Client: The target is a DUF4115 domain-containing protein from a Planctomycetota bacterium.

Target sequence: MTPSLDPPIRAPSTVMEGGTLVVETAAGVKEVTIAIPGGGTRRVRVSNGRAEFLLPPGVRGGTPIFVGDGTKPVPFTTTVMVVGSP

Starting nanobody: QVQLVESGGGLVQTGGSLRLSCAASGRTSSIAVVGWFRQAPGKEREFVSSINWSGGITFYANSVKGRFTISRDNAKNTVYLQMNSLKAEDTAVYYCAAFSLYYSSSSFGGPASYWGQGTQVTVSS

Computed backbone of the complex, before any changes:
């Protein structure tokens, strides 16, 4: 049987402005990267298979957030779309 | 490093249709998301729709769901916005944006955004 097909990170497809992005990770992932256009890249520590990131003020709906597992030279990444409240 | 050119805007009556195009050139291999935004005079720019470059996952603002369709022509580095059932409140300058994520062991990187010059859409009764 094929070993686990779980991706190294899983994230929701969207997150609300001002909300907290919760990223789930495979075993062995210690840190995720959060890259925000115009806002740089941050590293967030994984605890118990989860990383939590509160969106800073000014990250508006329509901004994609790129979540990576930090591997080099090309990390696994997934995209979370910020959605605006009303 | 990415250039975007919008086209397809114009004057159309309520209920009509337009198709916008966003042609990307330059360092297009780094593009991760292309989106459409719009701005009416005196208002803040608002999100309309986006498409992920890989996988083709689409998102729409609630105000356009069911009326607008975003699509991509992979061979031409071009993204389209098909706008149907147009309303007066859709009047705005429409901007295409590309959001890039670049990784290299020897270079600068991190997320970047690139914007086109905009194309006017005017919906009249």
């Amino acid at each position: 049987m094929t070993p686990s097909l779980d991706p190294p990170i899983r994230a929701p497809s969207t997150v609300m402005e001002g909300g907290t992005l919760v990223v789930e990770t495979a075993a062995g992932v210690k840190e995720v990267t959060i890259a925000i256009p115009g806002g740089g890249t941050r590293r967030v520590r994984v605890s118990n298979g989860r990383a939590e990131f509160l969106l800073p003020p000014g990250v508006r709906g329509g901004t994609p957030i790129f979540v990576g597992d930090g591997t080099k030279p090309v990390p696994f990444t997934t995209t979370v779309m910020v959605v605006g409240s009303p | 490093q990415v250039q975007l050119v919008e086209s397809g805007g114009g004057l159309v009556q309520t209920g009509g249709s337009l198709r916008l195009s966003c042609a990307a050139s330059g360092r297009t291999s780094s593009i991760a998301v292309v989106g459409w935004f719009r701005q009416a005079p005196g208002k803040e720019r608002e999100f309309v729709s986006s498409i992920n470059w890989s996988g083709g996952i689409t998102f729409y603002a609630n105000s356009v769901k069911g009326r607008f369709t975003i699509s991509r022509d992979n061979a031409k580095n071009t993204v389209y916005l098909q706008m149907n059932s147009l309303k007066a409140e859709d009047t705005a300058v429409y901007y295409c944006a590309a959001f890039s994520l670049y990784y290299s062991s020897s270079s600068f990187g991190g997320p970047a955004s690139y914007w086109g010059q905009g194309t006017q859409v005017t919906v009249s009764s």

Consultant: All structures and binding effects here are a prediction model's presumably reasonable estimates, not measurements.

Client: What does Y103E do in the binder's CDR3?

Consultant: It is predicted to weaken binding. Y103 rests against target P75, whereas glutamate finds no lasting partner. Aromatic rings pair well with proline, and a flexible, charged side chain is probably a poor substitute. The starting design remains the parent sequence.

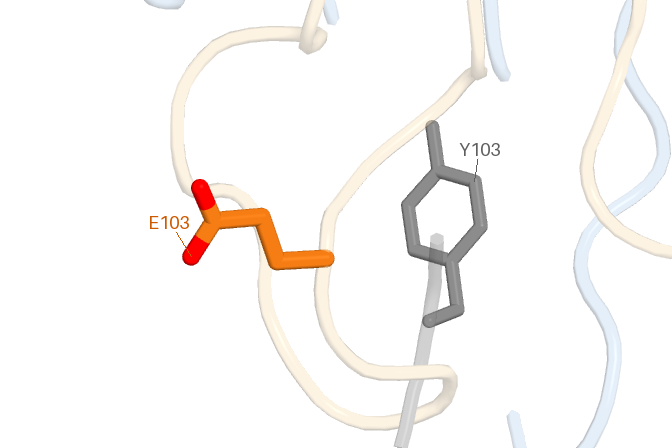
Y103E, with the old side chain gray and the new one orange; target residues, blue in close-ups, are too distant to appear. These views use one predicted model apiece and draw its polar contacts as dashes; a bond that most other predictions lack is treated as absent in the text.

Client: What about N52S in CDR2 with F99L in CDR3?

Consultant: This mutant ranks far worse and is dropped. In the parent, N52 meets target T79, and F99 lies against the target's hydrophobic P37, P64 and F66. The mutant cannot be placed reliably, so its contacts are unknown. Leucine may cover that patch less well, but either mutation could be responsible.

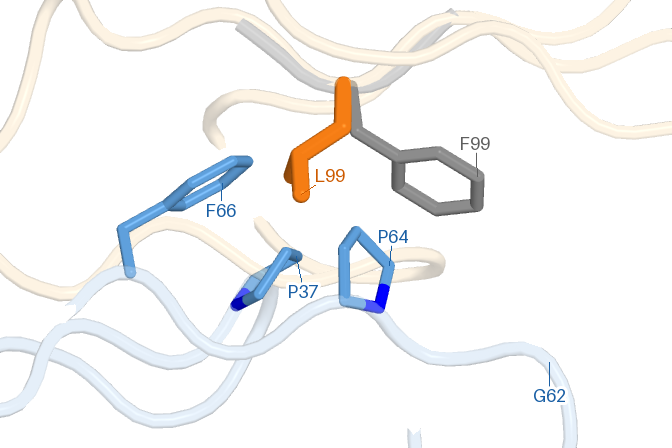
F99L overlaid on the parent's pose, with target P37, G62, P64 and F66.

Client: And G109N with S113T, both in CDR3?

Consultant: Predicted affinity rises, and this becomes the parent sequence. Neither glycine nor asparagine at 109 has a consistent target partner, and both serine and threonine at 113 only graze target P37. The contacts do not explain the gain, and neither mutation can be credited alone.

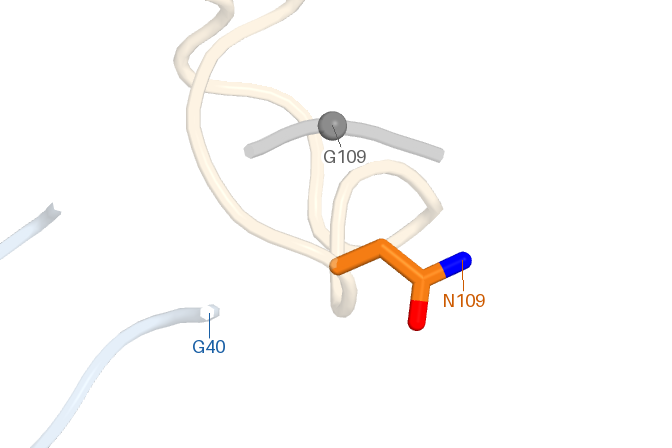
G109N near target G40.

Client: How does F99N with P111W fare?

Consultant: Predicted affinity falls sharply, so the parent stays. F99 normally covers target P37, P64 and F66, while P111, also in CDR3, sits against target A35, I36, P37 and F66. No dependable arrangement emerges for the mutant. Polar asparagine may suit this hydrophobic surface poorly, and tryptophan may crowd it, but their effects cannot be separated.

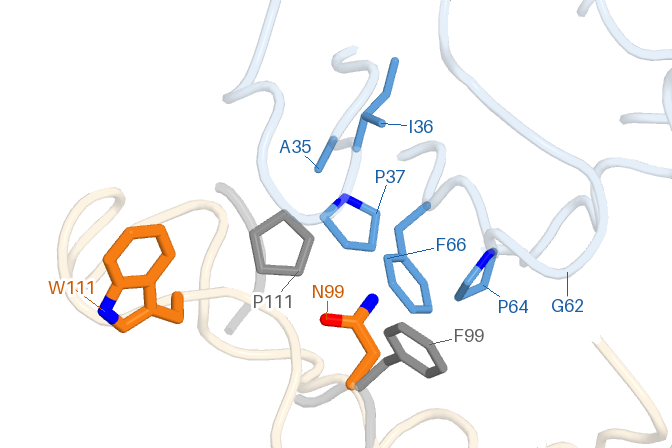
F99N and P111W overlaid on the parent's pose, with target A35, I36, P37, P64 and F66.

Client: What happens with P111A alone?

Consultant: It is predicted to be roughly neutral and is not carried forward. Alanine keeps target P37 and F66 but gives up A35 and I36. Elsewhere, binder N52 leaves target T79 and binder F99 leaves target F66, while binder F108 picks up target T33. That new contact may partly offset the losses.

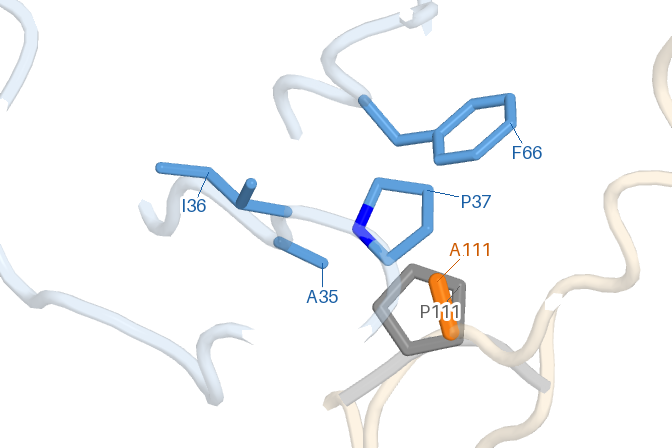
P111A with target A35, I36, P37 and F66.

Client: What about Y103Q?

Consultant: It ranks worse, so tyrosine stays. In this parent, Y103 leans on target V74 and P75, and glutamine holds neither. Since glutamate also lost contact, the missing ring is a likelier explanation than charge alone.

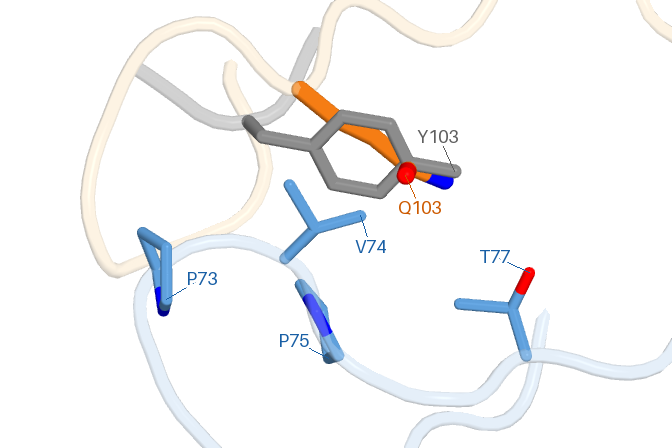
Y103Q with target P73, V74, P75 and T77.

Client: What does S50D do in CDR2?

Consultant: It is predicted to be strongly deleterious and is discarded. S50 only brushes target M81, yet with aspartate the binder has no trustworthy placement. Even a light contact may leave little room or water for a charged group, particularly beside a hydrophobic methionine.

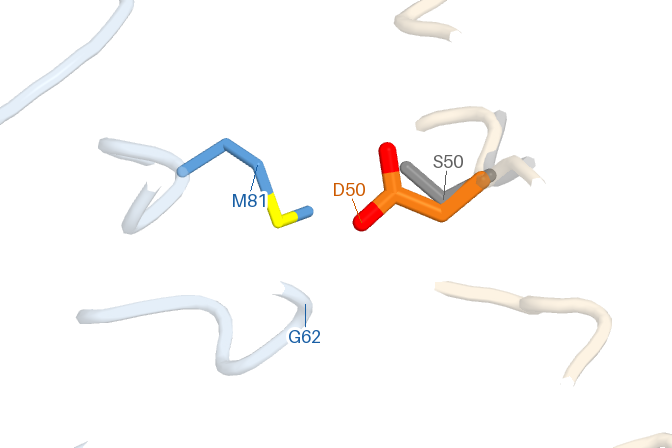
S50D overlaid on the parent's pose, with target G62 and M81.

Client: And S50R together with Y103A?

Consultant: The pair ranks far below the parent sequence, which is retained. Arginine replaces the small serine beside target M81, and alanine removes the ring that meets target V74 and P75. Where this mutant sits is uncertain. Crowding or charge at 50 and lost packing at 103 are both plausible causes.

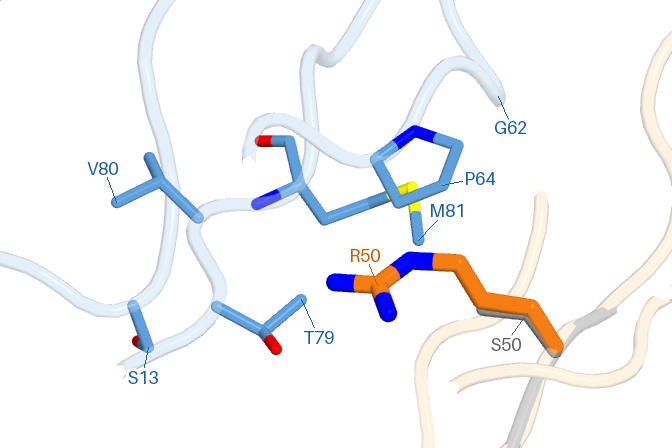
S50R overlaid on the parent's pose, with target S13, G62, P64, T79, V80 and M81.

Client: How about F99W with Y103Q?

Consultant: This is predicted to weaken binding greatly, and neither mutation is kept. Tryptophan still reaches target P37, P64 and F66, but glutamine only skims target P75, where tyrosine engaged both V74 and P75. The salt bridge from binder framework E44 to target R60 also disappears. Y103Q alone costs less, so F99W appears to add harm here, perhaps because its larger ring shifts the binder.

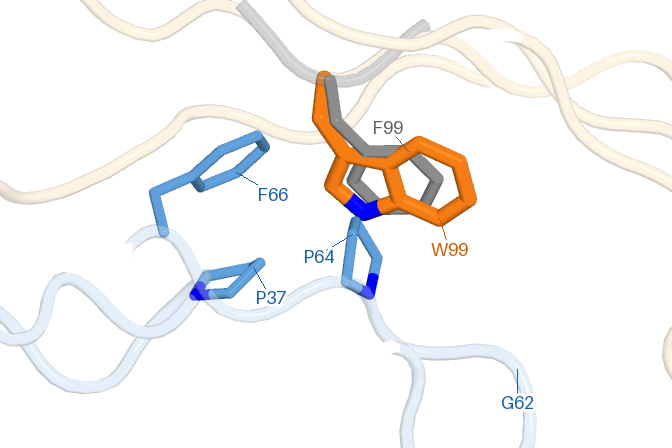
F99W with target P37, G62, P64 and F66.

Client: What comes of F59Y in CDR2 with L101N in CDR3?

Consultant: Predicted affinity drops steeply, leaving the parent in place. F59 normally nestles against target S13, T14 and M81, and L101 against target F66. The mutant's position is too uncertain to assign contacts. Both mutations add polarity where nonpolar side chains meet the target, which may be costly, though neither is isolated.

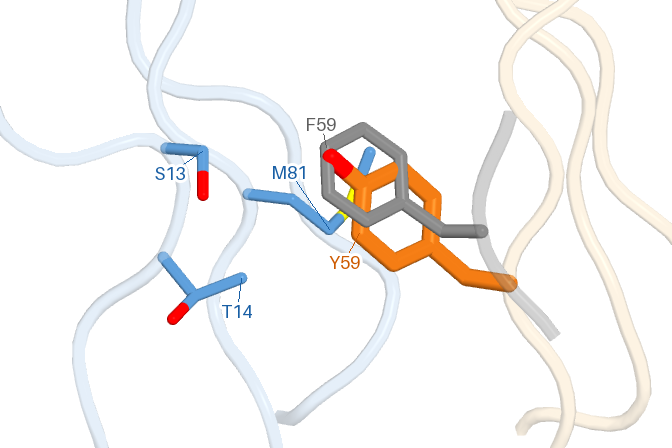
F59Y with target S13, T14 and M81.

Client: And F108Y with N109G in CDR3?

Consultant: This mutant ranks worse, so F108 and N109 stay. Either ring at 108 makes only glancing contact with target T41, and neither residue at 109 engages the target steadily. Restoring glycine may undo some of the earlier gain, or the added hydroxyl may be unfavorable. The contacts do not settle it.

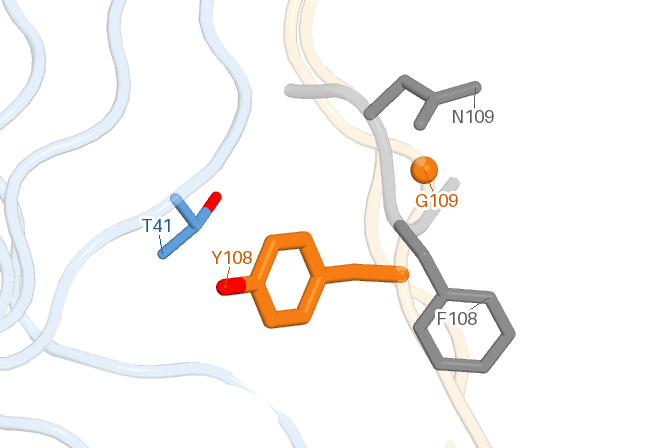
F108Y and N109G with target T41.

Client: What does S105G do in CDR3?

Consultant: It is predicted to strengthen binding and joins the parent sequence. Neither serine nor glycine here has a persistent target contact, but the neighbors change. Binder S106 now meets target P73 and binder F108 meets target F76, although binder F99 loses target F66. Glycine allows backbone shapes that serine disfavors, which may let CDR3 settle against this target loop.

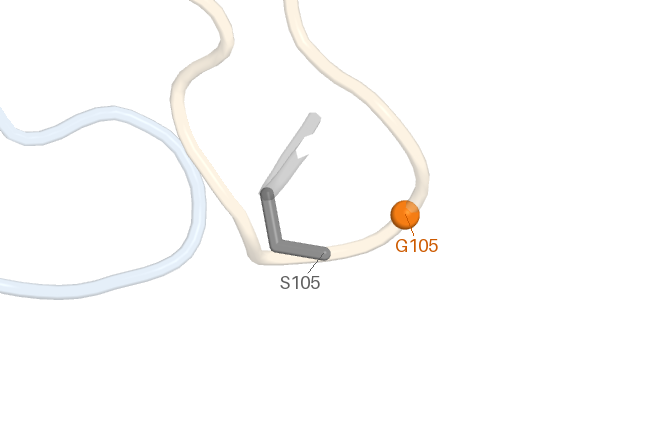
S105G, with no target residue near enough to be drawn.

Client: How does P111A fare in this parent?

Consultant: Here it is predicted to be deleterious, and proline stays. Alanine retains target P37 and F66, loses A35 and adds a backbone hydrogen bond with target G38. Binder Y103 also gains a hydrogen bond to target T77. However, binder S106 trades target P73 for G70, binder F108 trades target F76 for T33, and framework F47 loses target G61. The contacts that came with S105G vanish, which may explain why a previously neutral mutation now carries a cost.

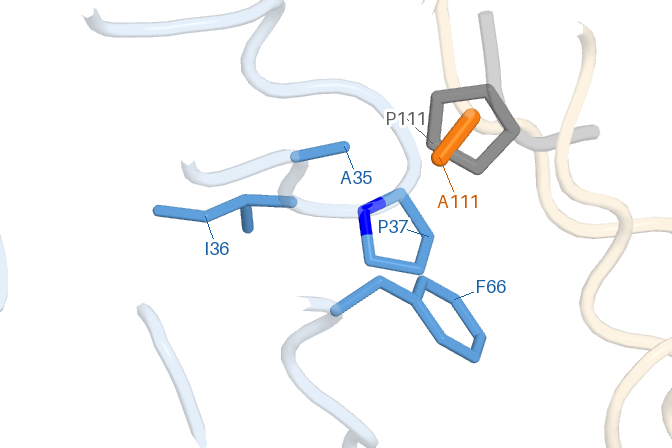
P111A beside target A35, I36, P37 and F66.

Client: What if Y102S accompanies P111A?

Consultant: Predicted affinity falls, and the parent is unchanged. Position 102 in CDR3 has no stable target partner with either residue, while A111 keeps target P37 and F66 but loses A35. Binder F108 moves from target F76 to T33 and T77, and binder F47 loses target G61. This resembles P111A alone, suggesting that proline helps position the loop. The effect of Y102S itself is unclear.

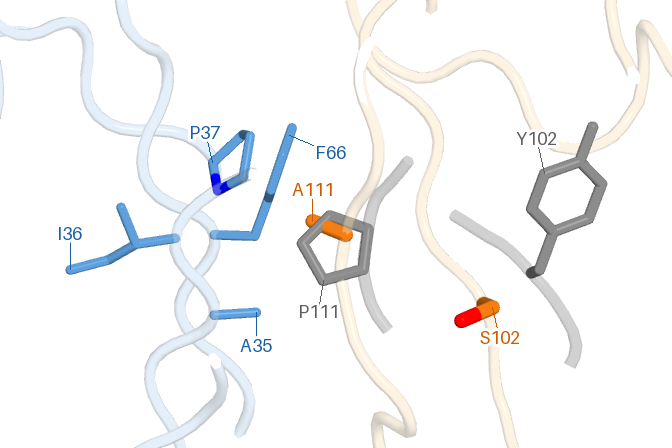
Y102S and P111A with target A35, I36, P37 and F66.

Client: What about G55S in CDR2 with S106G in CDR3?

Consultant: The mutant ranks much worse and is set aside. Position 55 has no regular target contact before or after. S106 rests on target P73, whereas glycine merely grazes target K72, and binder F108 again exchanges target F76 for T33 and T77. A looser fit against that target loop could explain the result, but G55S may contribute.

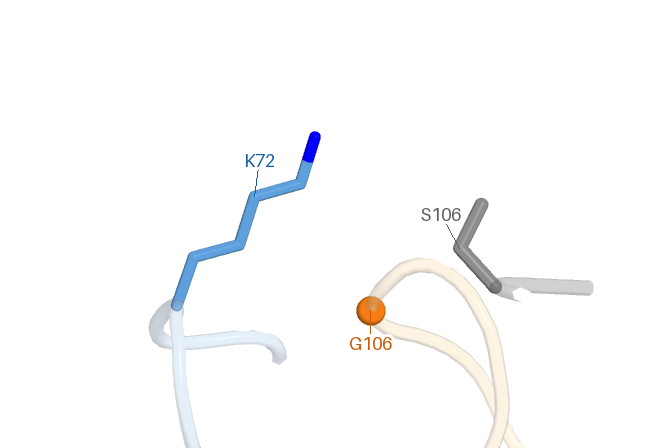
S106G with target K72.

Client: And F59R with F99I?

Consultant: These are predicted to weaken binding severely, and neither is adopted. The parent sets F59 against target S13, T14 and M81, and F99 against target P37 and P64. No convincing bound structure emerges for the mutant. Charged arginine and branched isoleucine may both be poor replacements for a flat ring, though their shares of the loss are unknown.

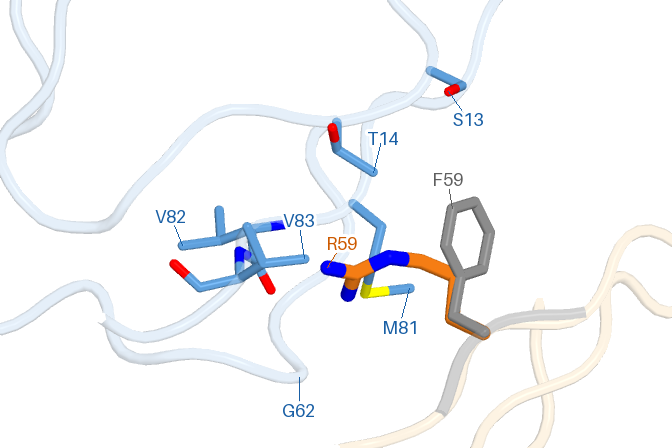
F59R overlaid on the parent's pose, with target S13, T14, G62, M81, V82 and V83.

Client: Which design ranks best overall?

Consultant: The one carrying S105G, G109N and S113T. It ranks far better than the start, and its interface is predicted with confidence.

Final sequence: QVQLVESGGGLVQTGGSLRLSCAASGRTSSIAVVGWFRQAPGKEREFVSSINWSGGITFYANSVKGRFTISRDNAKNTVYLQMNSLKAEDTAVYYCAAFSLYYSGSSFNGPATYWGQGTQVTVSS

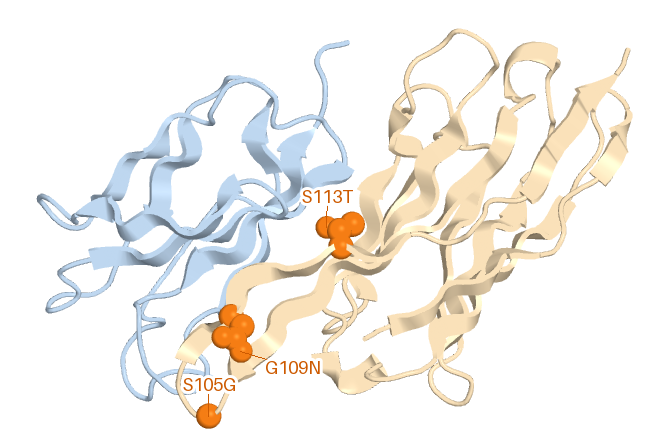
The final complex, with the target pale blue, the binder pale orange and side chains that differ from the start as orange spheres.

Client: What does this target want from a binder?

Consultant: The predictions favor closely fitted, mostly nonpolar side chains over target A35, P37, P64 and F66, supplied by binder A32, V33, F99, L101 and P111. Binder F59 covers target S13, T14 and M81. The framework takes part too, with aromatic F37 and F47 against target G62 and acidic E44 paired with target R60.

Along the target loop from P73 to F76, the favored CDR3 has a flexible glycine at 105, a small serine at 106, and aromatic rings at 103 and 108. With G105 present, proline is preferred to alanine at 111. Binder N109 and T113 are favored as a pair, for no clear structural reason.

The predictions argue against charge at binder position 50 and against glutamate or glutamine at 103. Every mutant altering F59, F99 or L101 ranks far worse, so these are best retained, although each of those mutants carries two mutations. Added hydrogen bonds need not raise predicted affinity when packing is lost elsewhere.